A helical binder lying across a β-sheet has to satisfy two kinds of chemistry at once: it must cover exposed nonpolar side chains while accommodating the charged and polar groups scattered among them. The DUF3558 domain-containing protein from Nonomuraea poses this problem on a surface of strands bordered by loops and a helix. The binder here is a 75-residue minibinder that meets it with its second and third helices. All structures and binding outcomes below come from prediction, and none has been measured in an assay.

The target sequence is: MTAAPQECELISASAIKIATGFKDYTAVGTKMKRGLFASCSVAEDLSAAGKLGLVIEVFDPSPNDPEDLENTKVFTGGTDLPARLGPGFTMRRKSSEGQTIASVYGWTPDYQRLLTIDIYRGAPGRDSLADATEFFRQLKPVLLDKPK

The starting binder is: MSDDFRLFLIEVEDYINEVQEKLPDEFDGPKKIFKVFKLKVKALVKEGGDKSEFYRNKIKRRFNIFKEDIKEEFE

Here is the predicted structure of the unmutated complex.
């Protein structure tokens, strides 16, 4: 039977709406060589005044070495992921406009692949860091742990 | 903003202009990807420079991947 609607061939449309509160949005996906997932970016609209809501990115190889990752965690006051989710951290930060941005960054033990989840605009009443962590938990097996 | 990153942003703009000159007007996919890329850069600027090296590296890596994808379409 027909699966629930998915954006970027992987990301649940209903989960996007719950996390961001967007009723209407544009999702833009990109792929790496050989068709592997690279990113899914969700914005309410793509105009110059538009705002990002959710960004999911995979980097292989990672653009950041272990020192870069640790420095970022320290500078942002980030918190390590629970051990069951592997190496990574969560953080909250404020935009210049005062919005809280919730982020989860996790990587493979050899530091070669990095998965990042950013929620720039969470729905009212949602804990966006919990939402980003749940996206990471669900996507890790497919996007981070899966062999090339 | 460092001089190295300023030079990188000029390179990005030059490449975007070059690609846009070569793409058919109705080719929507790369235009959406460029718009998203611009929104990500705007967000980085609004977050301030204290985290810039980490985010700069993410942006540079994503830009290099995009360049490779475009080259494959024209080769």
């Amino acid at each position: 039977m027909t699966a629930a609607p998915q954006e970027c061939e992987l990301i649940s449309a209903s989960a996007i709406k719950i996390a961001t509160g967007f009723k209407d949005y544009t999702a833009v996906g990109t792929k790496m060589k050989r068709g592997l997932f690279a990113s899914c970016s969700v914005a309410e609209d793509l105009s110059a005044a538009g705002k990002l809501g959710l960004v999911i990115e995979v980097f292989d190889p990672s653009p950041n070495d272990p020192e870069d990752l640790e420095n970022t965690k320290v500078f942002t006051g980030g918190t390590d992921l629970p051990a069951r989710l592997g190496p990574g951290f969560t953080m909250r930060r404020k935009s210049s406009e005062g919005q809280t941005i919730a982020s989860v960054y996790g990587w493979t033990p050899d530091y070669q692949r990095l998965l990042t989840i950013d929620i720039y605009r969470g729905a009212p009443g949602r804990d966006s860091l919990a939402d980003a962590t749940e996206f990471f938990r669900q996507l890790k097996p497919v996007l981070l742990d899966k062999p090339k | 903003m460092s001089d190295d990153f300023r030079l990188f942003l000029i390179e990005v703009e030059d490449y975007i202009n070059e690609v846009q000159e070569k793409l058919p007007d109705e080719f929507d996919g790369p235009k959406k990807i460029f718009k998203v890329f611009k929104l990500k850069v705007k967000a980085l600027v609004k977050e301030g420079g204290d985290k810039s090296e980490f985010y700069r590296n993410k942006i540079k890596r994503r830009f290099n991947i995009f360049k490779e994808d475009i080259k494959e379409e024209f080769e």

Each mutant is compared with the parent sequence, meaning the best design up to that point. Changes always refer to the binder, and their contact partners belong to the target.

The first mutant is L39A+E47M, in the second helix. Leu39 rests against the target's Leu46, Gly50 and Leu52, while Glu47 forms a salt bridge with Arg93 and touches Ile101. Once these changes are made, the predicted interaction is severely undermined. No reliable pose emerges, so new contacts cannot be assigned. Shortening the leucine plausibly leaves a nonpolar patch uncovered, although the methionine may contribute.

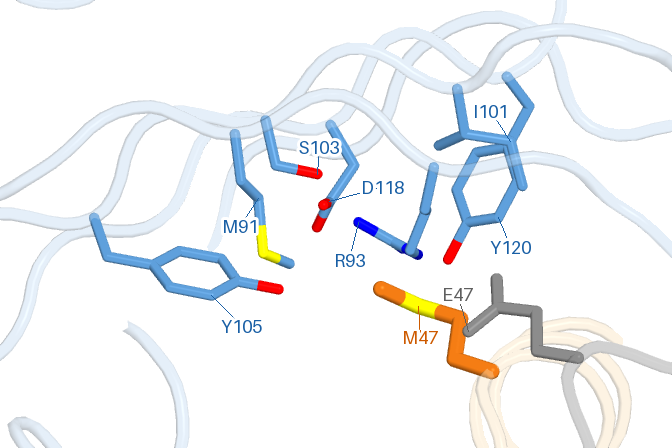
E47M, laid onto the parent's pose near the target's Arg93 and Ile101, with the old side chain gray, the new one orange and target residues blue. In every panel, a dashed line is a polar contact in that particular model; the text goes by what most predictions agree on, which may be fewer bonds.

K35R+L39Y alters two side chains that lie against the target's Leu46. Binding is expected to decrease sharply relative to the parent sequence. Again the model cannot place the binder with confidence. Arginine keeps lysine's charge, which makes the bulky tyrosine the likelier cause, though the two are not separated.

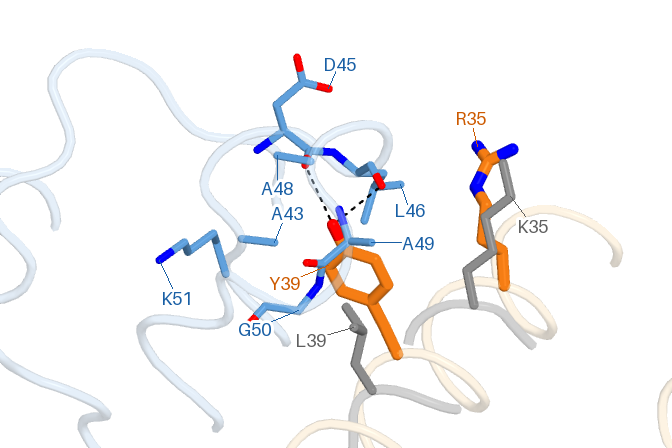
K35R+L39Y beside the target's Leu46, Ala48 and Gly50.

L39W+N57L replaces the same leucine along with Asn57, which hydrogen-bonds from the third helix to the target's Asn64. Carrying this pair, the binder is probably far weaker than the parent. The pose is too uncertain to interpret, but with smaller and larger residues both faring badly, position 39 may need a close steric fit.

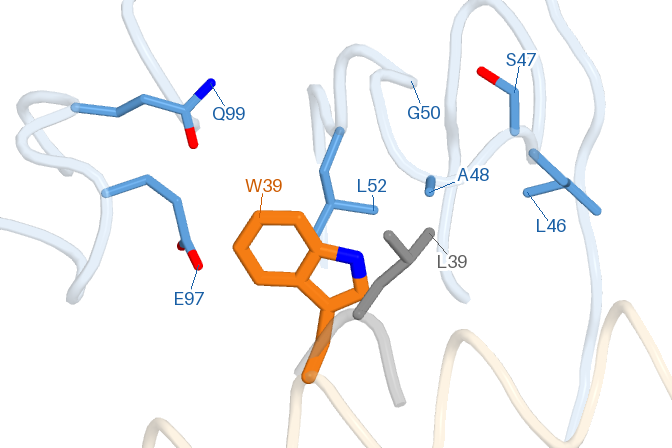
L39W near the target's Leu46, Gly50 and Leu52.

R62N+E72D falls in the third helix. Arg62 forms a salt bridge with the target's Glu57, lies against Phe59 and hydrogen-bonds to the backbone of Ala38 and Val58; Glu72 has no steady partner. Predicted binding under these changes is greatly improved, and the mutant becomes the parent sequence. Asn62 simply hydrogen-bonds to Glu57, Asp72 stays out of contact, and the second helix adjusts slightly. Fewer contacts at position 62 do not explain a gain. Perhaps the shorter side chain lets the helices settle more easily, but neither change is isolated.

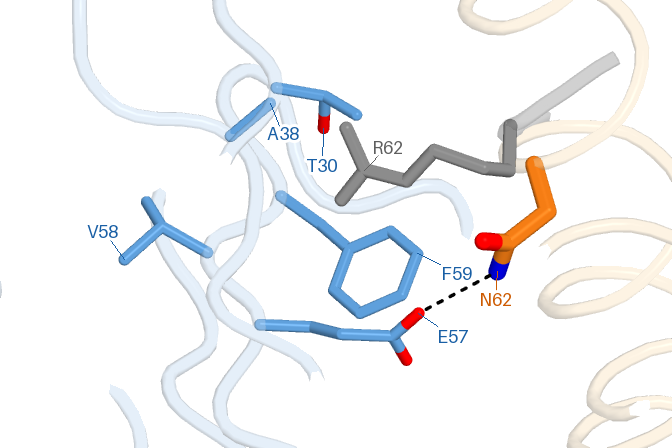
R62N with the target's Ala38, Glu57, Val58 and Phe59.

In K32Y+K58E, the original Lys32 touches the target's Thr26 and Leu46, while Lys58 pairs with Glu57, lies against Phe59 and hydrogen-bonds to Thr116. With both replaced, the modelled interaction is badly undermined, and no dependable pose remains. Putting a carboxylate where a lysine served Glu57 probably turns attraction into repulsion, with the tyrosine's share unknown.

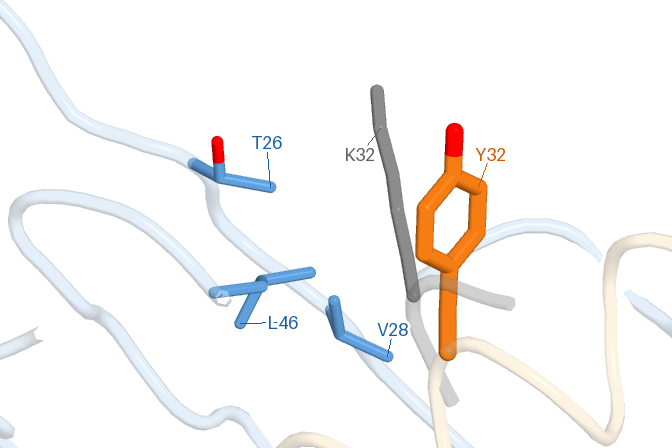
K32Y near the target's Thr26, Val28 and Leu46.

K40R+R61Q acts on both helices. Lys40 hydrogen-bonds to the target's Ser39 and Ser41, touches Leu52 and pairs with Glu57; Arg61 lies on Phe59. Binding is expected to decrease relative to the parent. Arg40 keeps the salt bridge but trades the serines for a hydrogen bond to Tyr120, and Gln61 still touches Phe59. Lysine's compact ammonium group may suit the serines better than a broad guanidinium, although the charge lost at 61 could also matter.

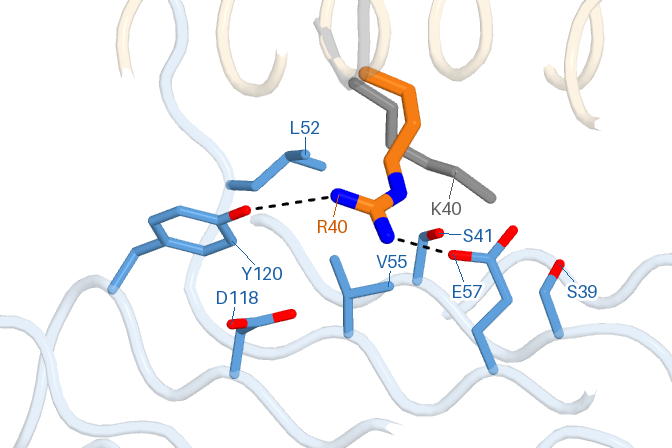
K40R among the target's Ser39, Ser41, Glu57 and Tyr120.

A43I+N62Y enlarges the binder's Ala43, which touches the target's Tyr120, and Asn62, which hydrogen-bonds to Glu57. This mutant is probably a much weaker binder than its parent. Ile43 reaches Leu52 as well as Tyr120, while Tyr62 merely leans on Glu57. Added bulk at either position may keep the helices from seating well.

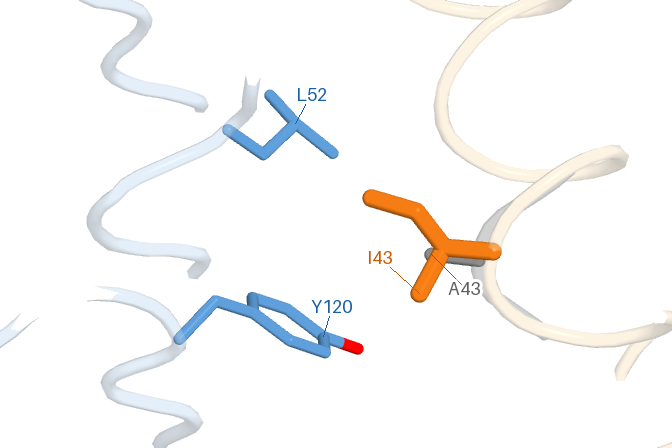
A43I between the target's Leu52 and Tyr120.

Y55W+N57K replaces Tyr55, which hydrogen-bonds to the target's Tyr105, and Asn57, which contacts Pro63 and Asn64. Computed binding is improved, and this mutant is the new parent sequence. Trp55 keeps the bond to Tyr105 and spreads over Thr72, Met91 and Arg93, while Lys57 forms a salt bridge with Asp68. An indole offers a broad face together with a hydrogen-bond donor, which suits such a mixed surface. Either it or the new ion pair could account for the gain.

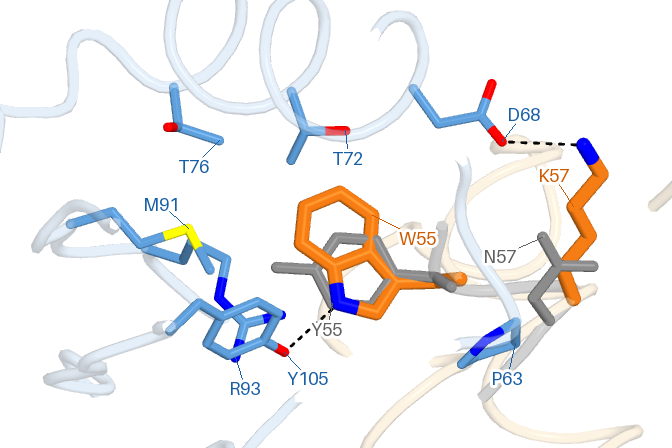
Y55W+N57K with the target's Asp68, Thr72, Met91, Arg93 and Tyr105.

I33N+K57L exchanges Ile33, which sits on the target's Thr30, and the Lys57 that pairs with Asp68. Once these changes are made, the predicted interaction is strongly undermined. Asn33 only grazes the strand from Val28 to Thr30, and Leu57 turns to Pro63. A nonpolar contact and a salt bridge disappear together, and both losses may count.

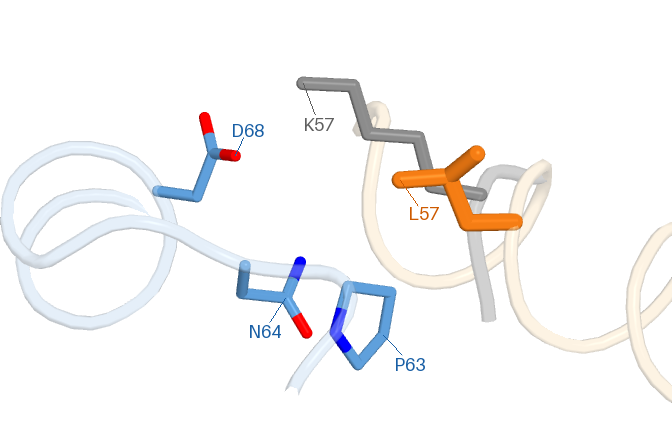
K57L near the target's Pro63, Asn64 and Asp68.

In K46D+R61V, the binder's Lys46 starts with a backbone-to-backbone hydrogen bond to the target's Ser96 and a salt bridge to Glu97, while Arg61 covers Phe59 and Pro63. Binding is expected to fall well below that of the parent. Val61 keeps both partners, but Asp46 scarcely reaches Ser95 and Ser96. A short acid is presumably a poor match for a loop bearing Glu97.

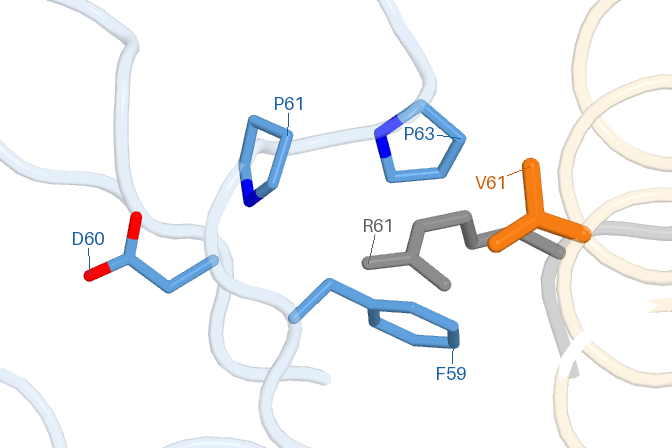
R61V beside the target's Phe59 and Pro63.

F27T+I65R changes Phe27, a loop residue with no steady target contact, and Ile65, which rests on the target's Phe59. Carrying them, the binder is probably weaker than the parent. Thr27 remains clear of the target. Arg65 leaves Phe59 for Ala38 and the backbone of Val58, and the binder's Asp69 loses its hydrogen bond to Lys31. These may be poor trades, though removing Phe27 could also disturb the binder's own fold.

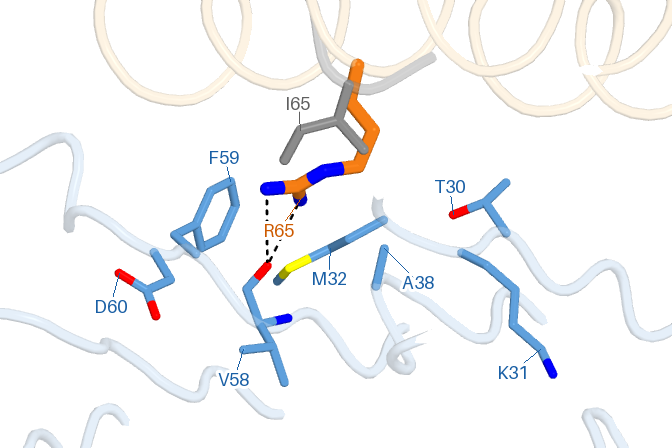
I65R near the target's Ala38, Val58 and Phe59.

L44D+K58I replaces Leu44, which has no lasting partner on the target, and Lys58, which now pairs with Glu57 and lies along Phe59, Tyr105 and Thr116. Predicted binding is heavily impaired. The pose shifts: Asp44 engages Arg93 and Tyr120, while Ile58 only brushes Pro63 and Asn64. As with glutamate at 58, the result suggests a need for lysine's positive charge, although the aspartate may itself pull the binder out of register.

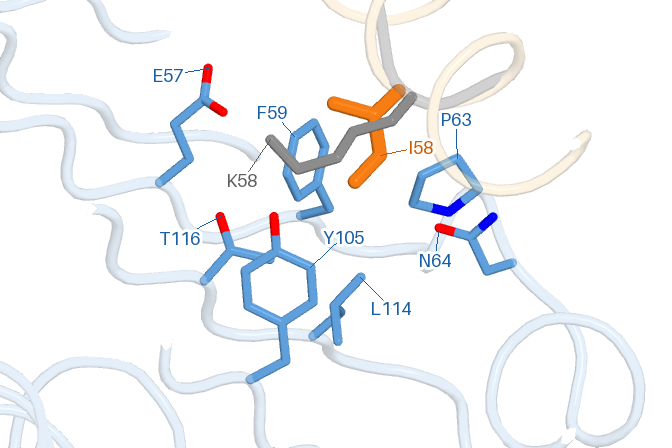
K58I with the target's Glu57, Phe59, Tyr105 and Thr116.

L39I+F54L keeps both positions nonpolar. Leu39 still occupies the target's Leu46, Gly50 and Leu52 patch, and Phe54 sits among Asn64, Asp68, Leu69, Thr72 and Tyr105. With this pair in place, the modelled interaction is greatly undermined. Both new residues retain their partners, so those contacts do not explain the loss. The binder's Lys46 does lose its backbone bond to Ser96, suggesting that small differences in shape spread across the interface.

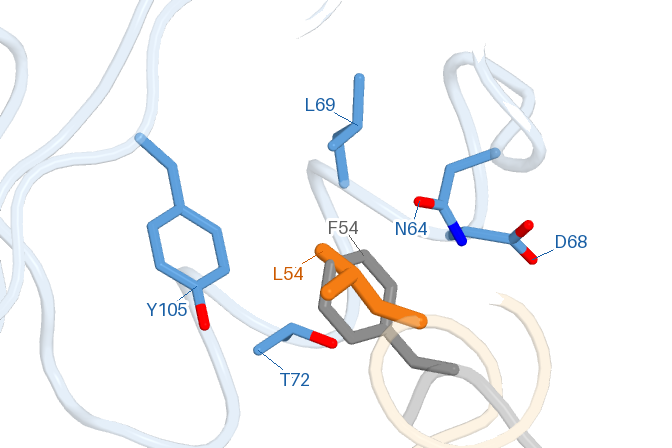
F54L among the target's Asn64, Asp68, Leu69, Thr72 and Tyr105.

L39I+D69S combines the same leucine replacement with a change at Asp69, which touches the target's Thr30 and hydrogen-bonds to the backbone of Lys31. Binding is expected to decrease steeply. Ile39 keeps its partners and adds the target's Ala43, Ser69 falls almost out of reach, and the backbone bond to Ser96 is again missing. Since both Ile39 mutants behave alike, β-branching is a reasonable suspect, though it is never tested alone.

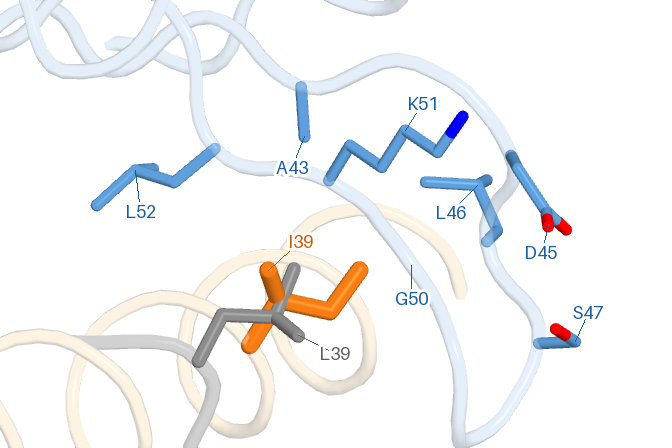
L39I with the target's Ala43, Leu46, Gly50 and Leu52.

E47D+R61L shortens Glu47, partner of the target's Arg93 and Ile101, and replaces Arg61 over Phe59 and Pro63. The resulting binder is probably far weaker than the parent. Leu61 preserves both contacts, but Asp47 turns toward Ser95 and Ser96, and the binder's Lys46 loses its backbone bond to that loop. The aspartate may disturb the loop contact, or position 61 may need its charge.

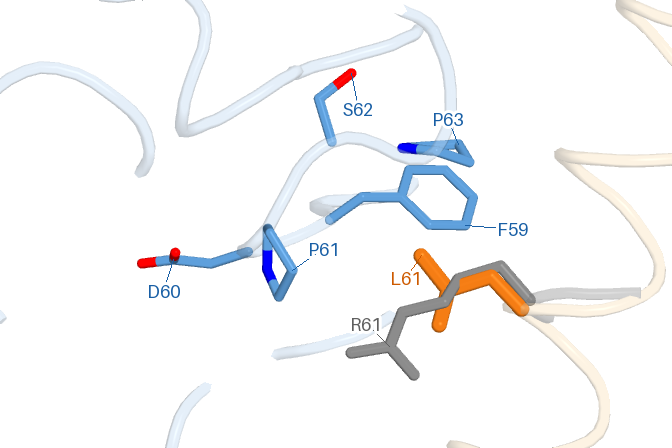
R61L beside the target's Phe59 and Pro63.

E47A+N62D truncates the glutamate that pairs with the target's Arg93 and replaces Asn62, which hydrogen-bonds to Glu57 and touches Phe59. Predicted binding is roughly preserved, and the parent sequence is retained. Ala47 makes little contact, and Asp62 puts a like charge near Glu57. That both are tolerated suggests the Arg93 salt bridge is dispensable, and that small size matters more than charge at 62.

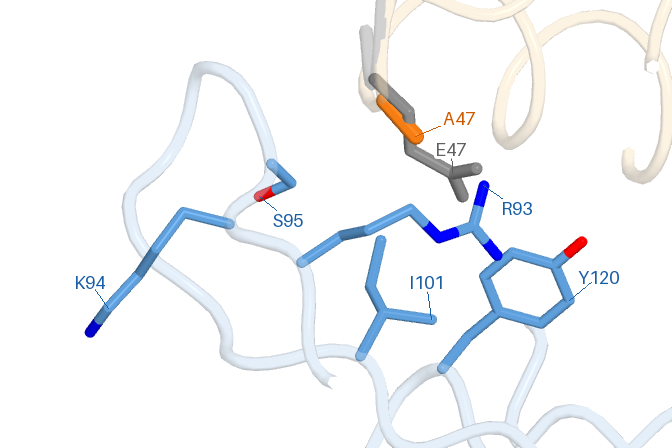
E47A near the target's Arg93, Ser95 and Ile101.

L39Y+A43W places aromatic rings at Leu39, on the target's Leu46, Gly50 and Leu52, and at Ala43, beside Tyr120. Once they are introduced, the computed interaction is severely undermined. Tyr39 leaves Leu46 and hydrogen-bonds to the backbone of Gly50, while Trp43 reaches Ser95 and Ile101 as well as Tyr120. The backbone bond to Ser96 is lost, so the rings may be wedging the second helix out of position.

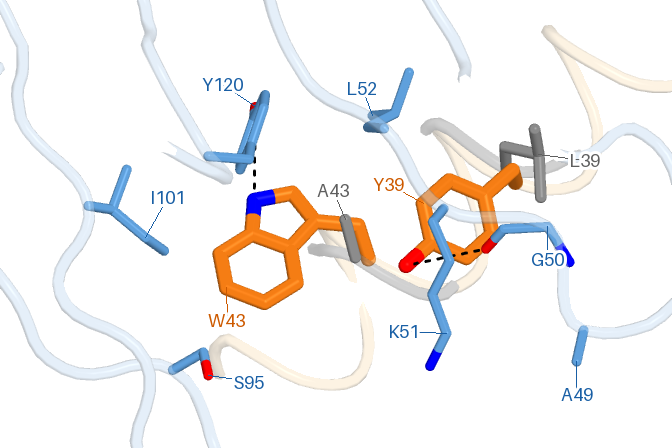
L39Y+A43W with the target's Gly50, Leu52, Ile101 and Tyr120.

E47Y+F54W replaces Glu47, beside the target's Arg93 and Ile101, and Phe54, in its recess between Asn64 and Tyr105. Binding is expected to drop far below the parent's. Tyr47 lies against Ser95, Ile101 and Tyr120, and the Ser96 backbone bond disappears. Trp54 loses Asp68, Leu69 and its backbone bond to Asn64. The recess may be too tight for an indole, though crowding at 47 is equally plausible.

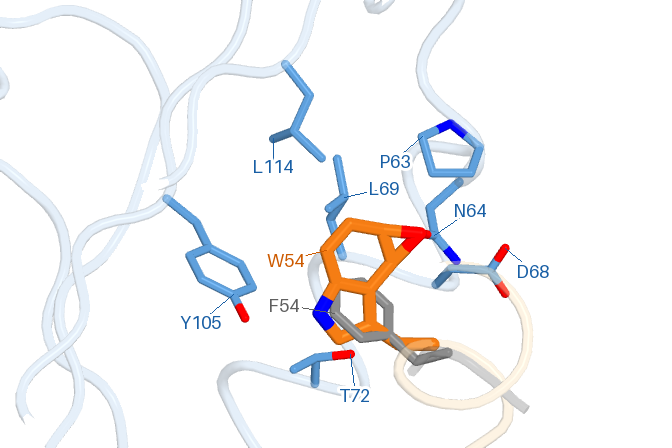
F54W among the target's Asn64, Leu69, Thr72 and Tyr105.

The best design overall carries Y55W+N57K+R62N+E72D. It is predicted to bind far better than the starting binder, with a confidently modelled interface.

Its sequence is: MSDDFRLFLIEVEDYINEVQEKLPDEFDGPKKIFKVFKLKVKALVKEGGDKSEFWRKKIKRNFNIFKEDIKDEFE

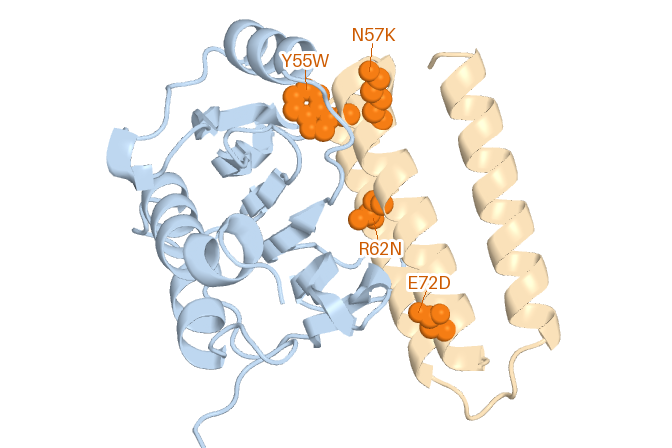
The final complex, with the target pale blue, the binder pale orange and side chains that differ from the start as orange spheres.

Because every mutant carries two changes, what the predictions favor at any one position is an inference. They point to closely fitted nonpolar side chains: leucine at binder position 39 against the target's Leu46 and Leu52, alanine at 43 beside Tyr120, phenylalanine at 54 against Leu69 and Tyr105, and tryptophan at 55 over Met91 and Arg93. Isoleucines at 33 and 65 cover the target's Thr30 and Phe59.

Around these, the predictions favor positive charges facing the target's acids: lysines at 40 and 58 for Glu57, at 46 for Glu97 and at 57 for Asp68. Arginine is preferred at 61, a small polar residue at 62, and aspartate at 69 near the target's Lys31 backbone, whereas the salt bridge from 47 appears optional. They disfavor reshaping 39 or 54, adding bulk at 43, 47 or 62, removing the positive charge at 46 or 58, and changes that break the backbone hydrogen bond to the target's Ser96.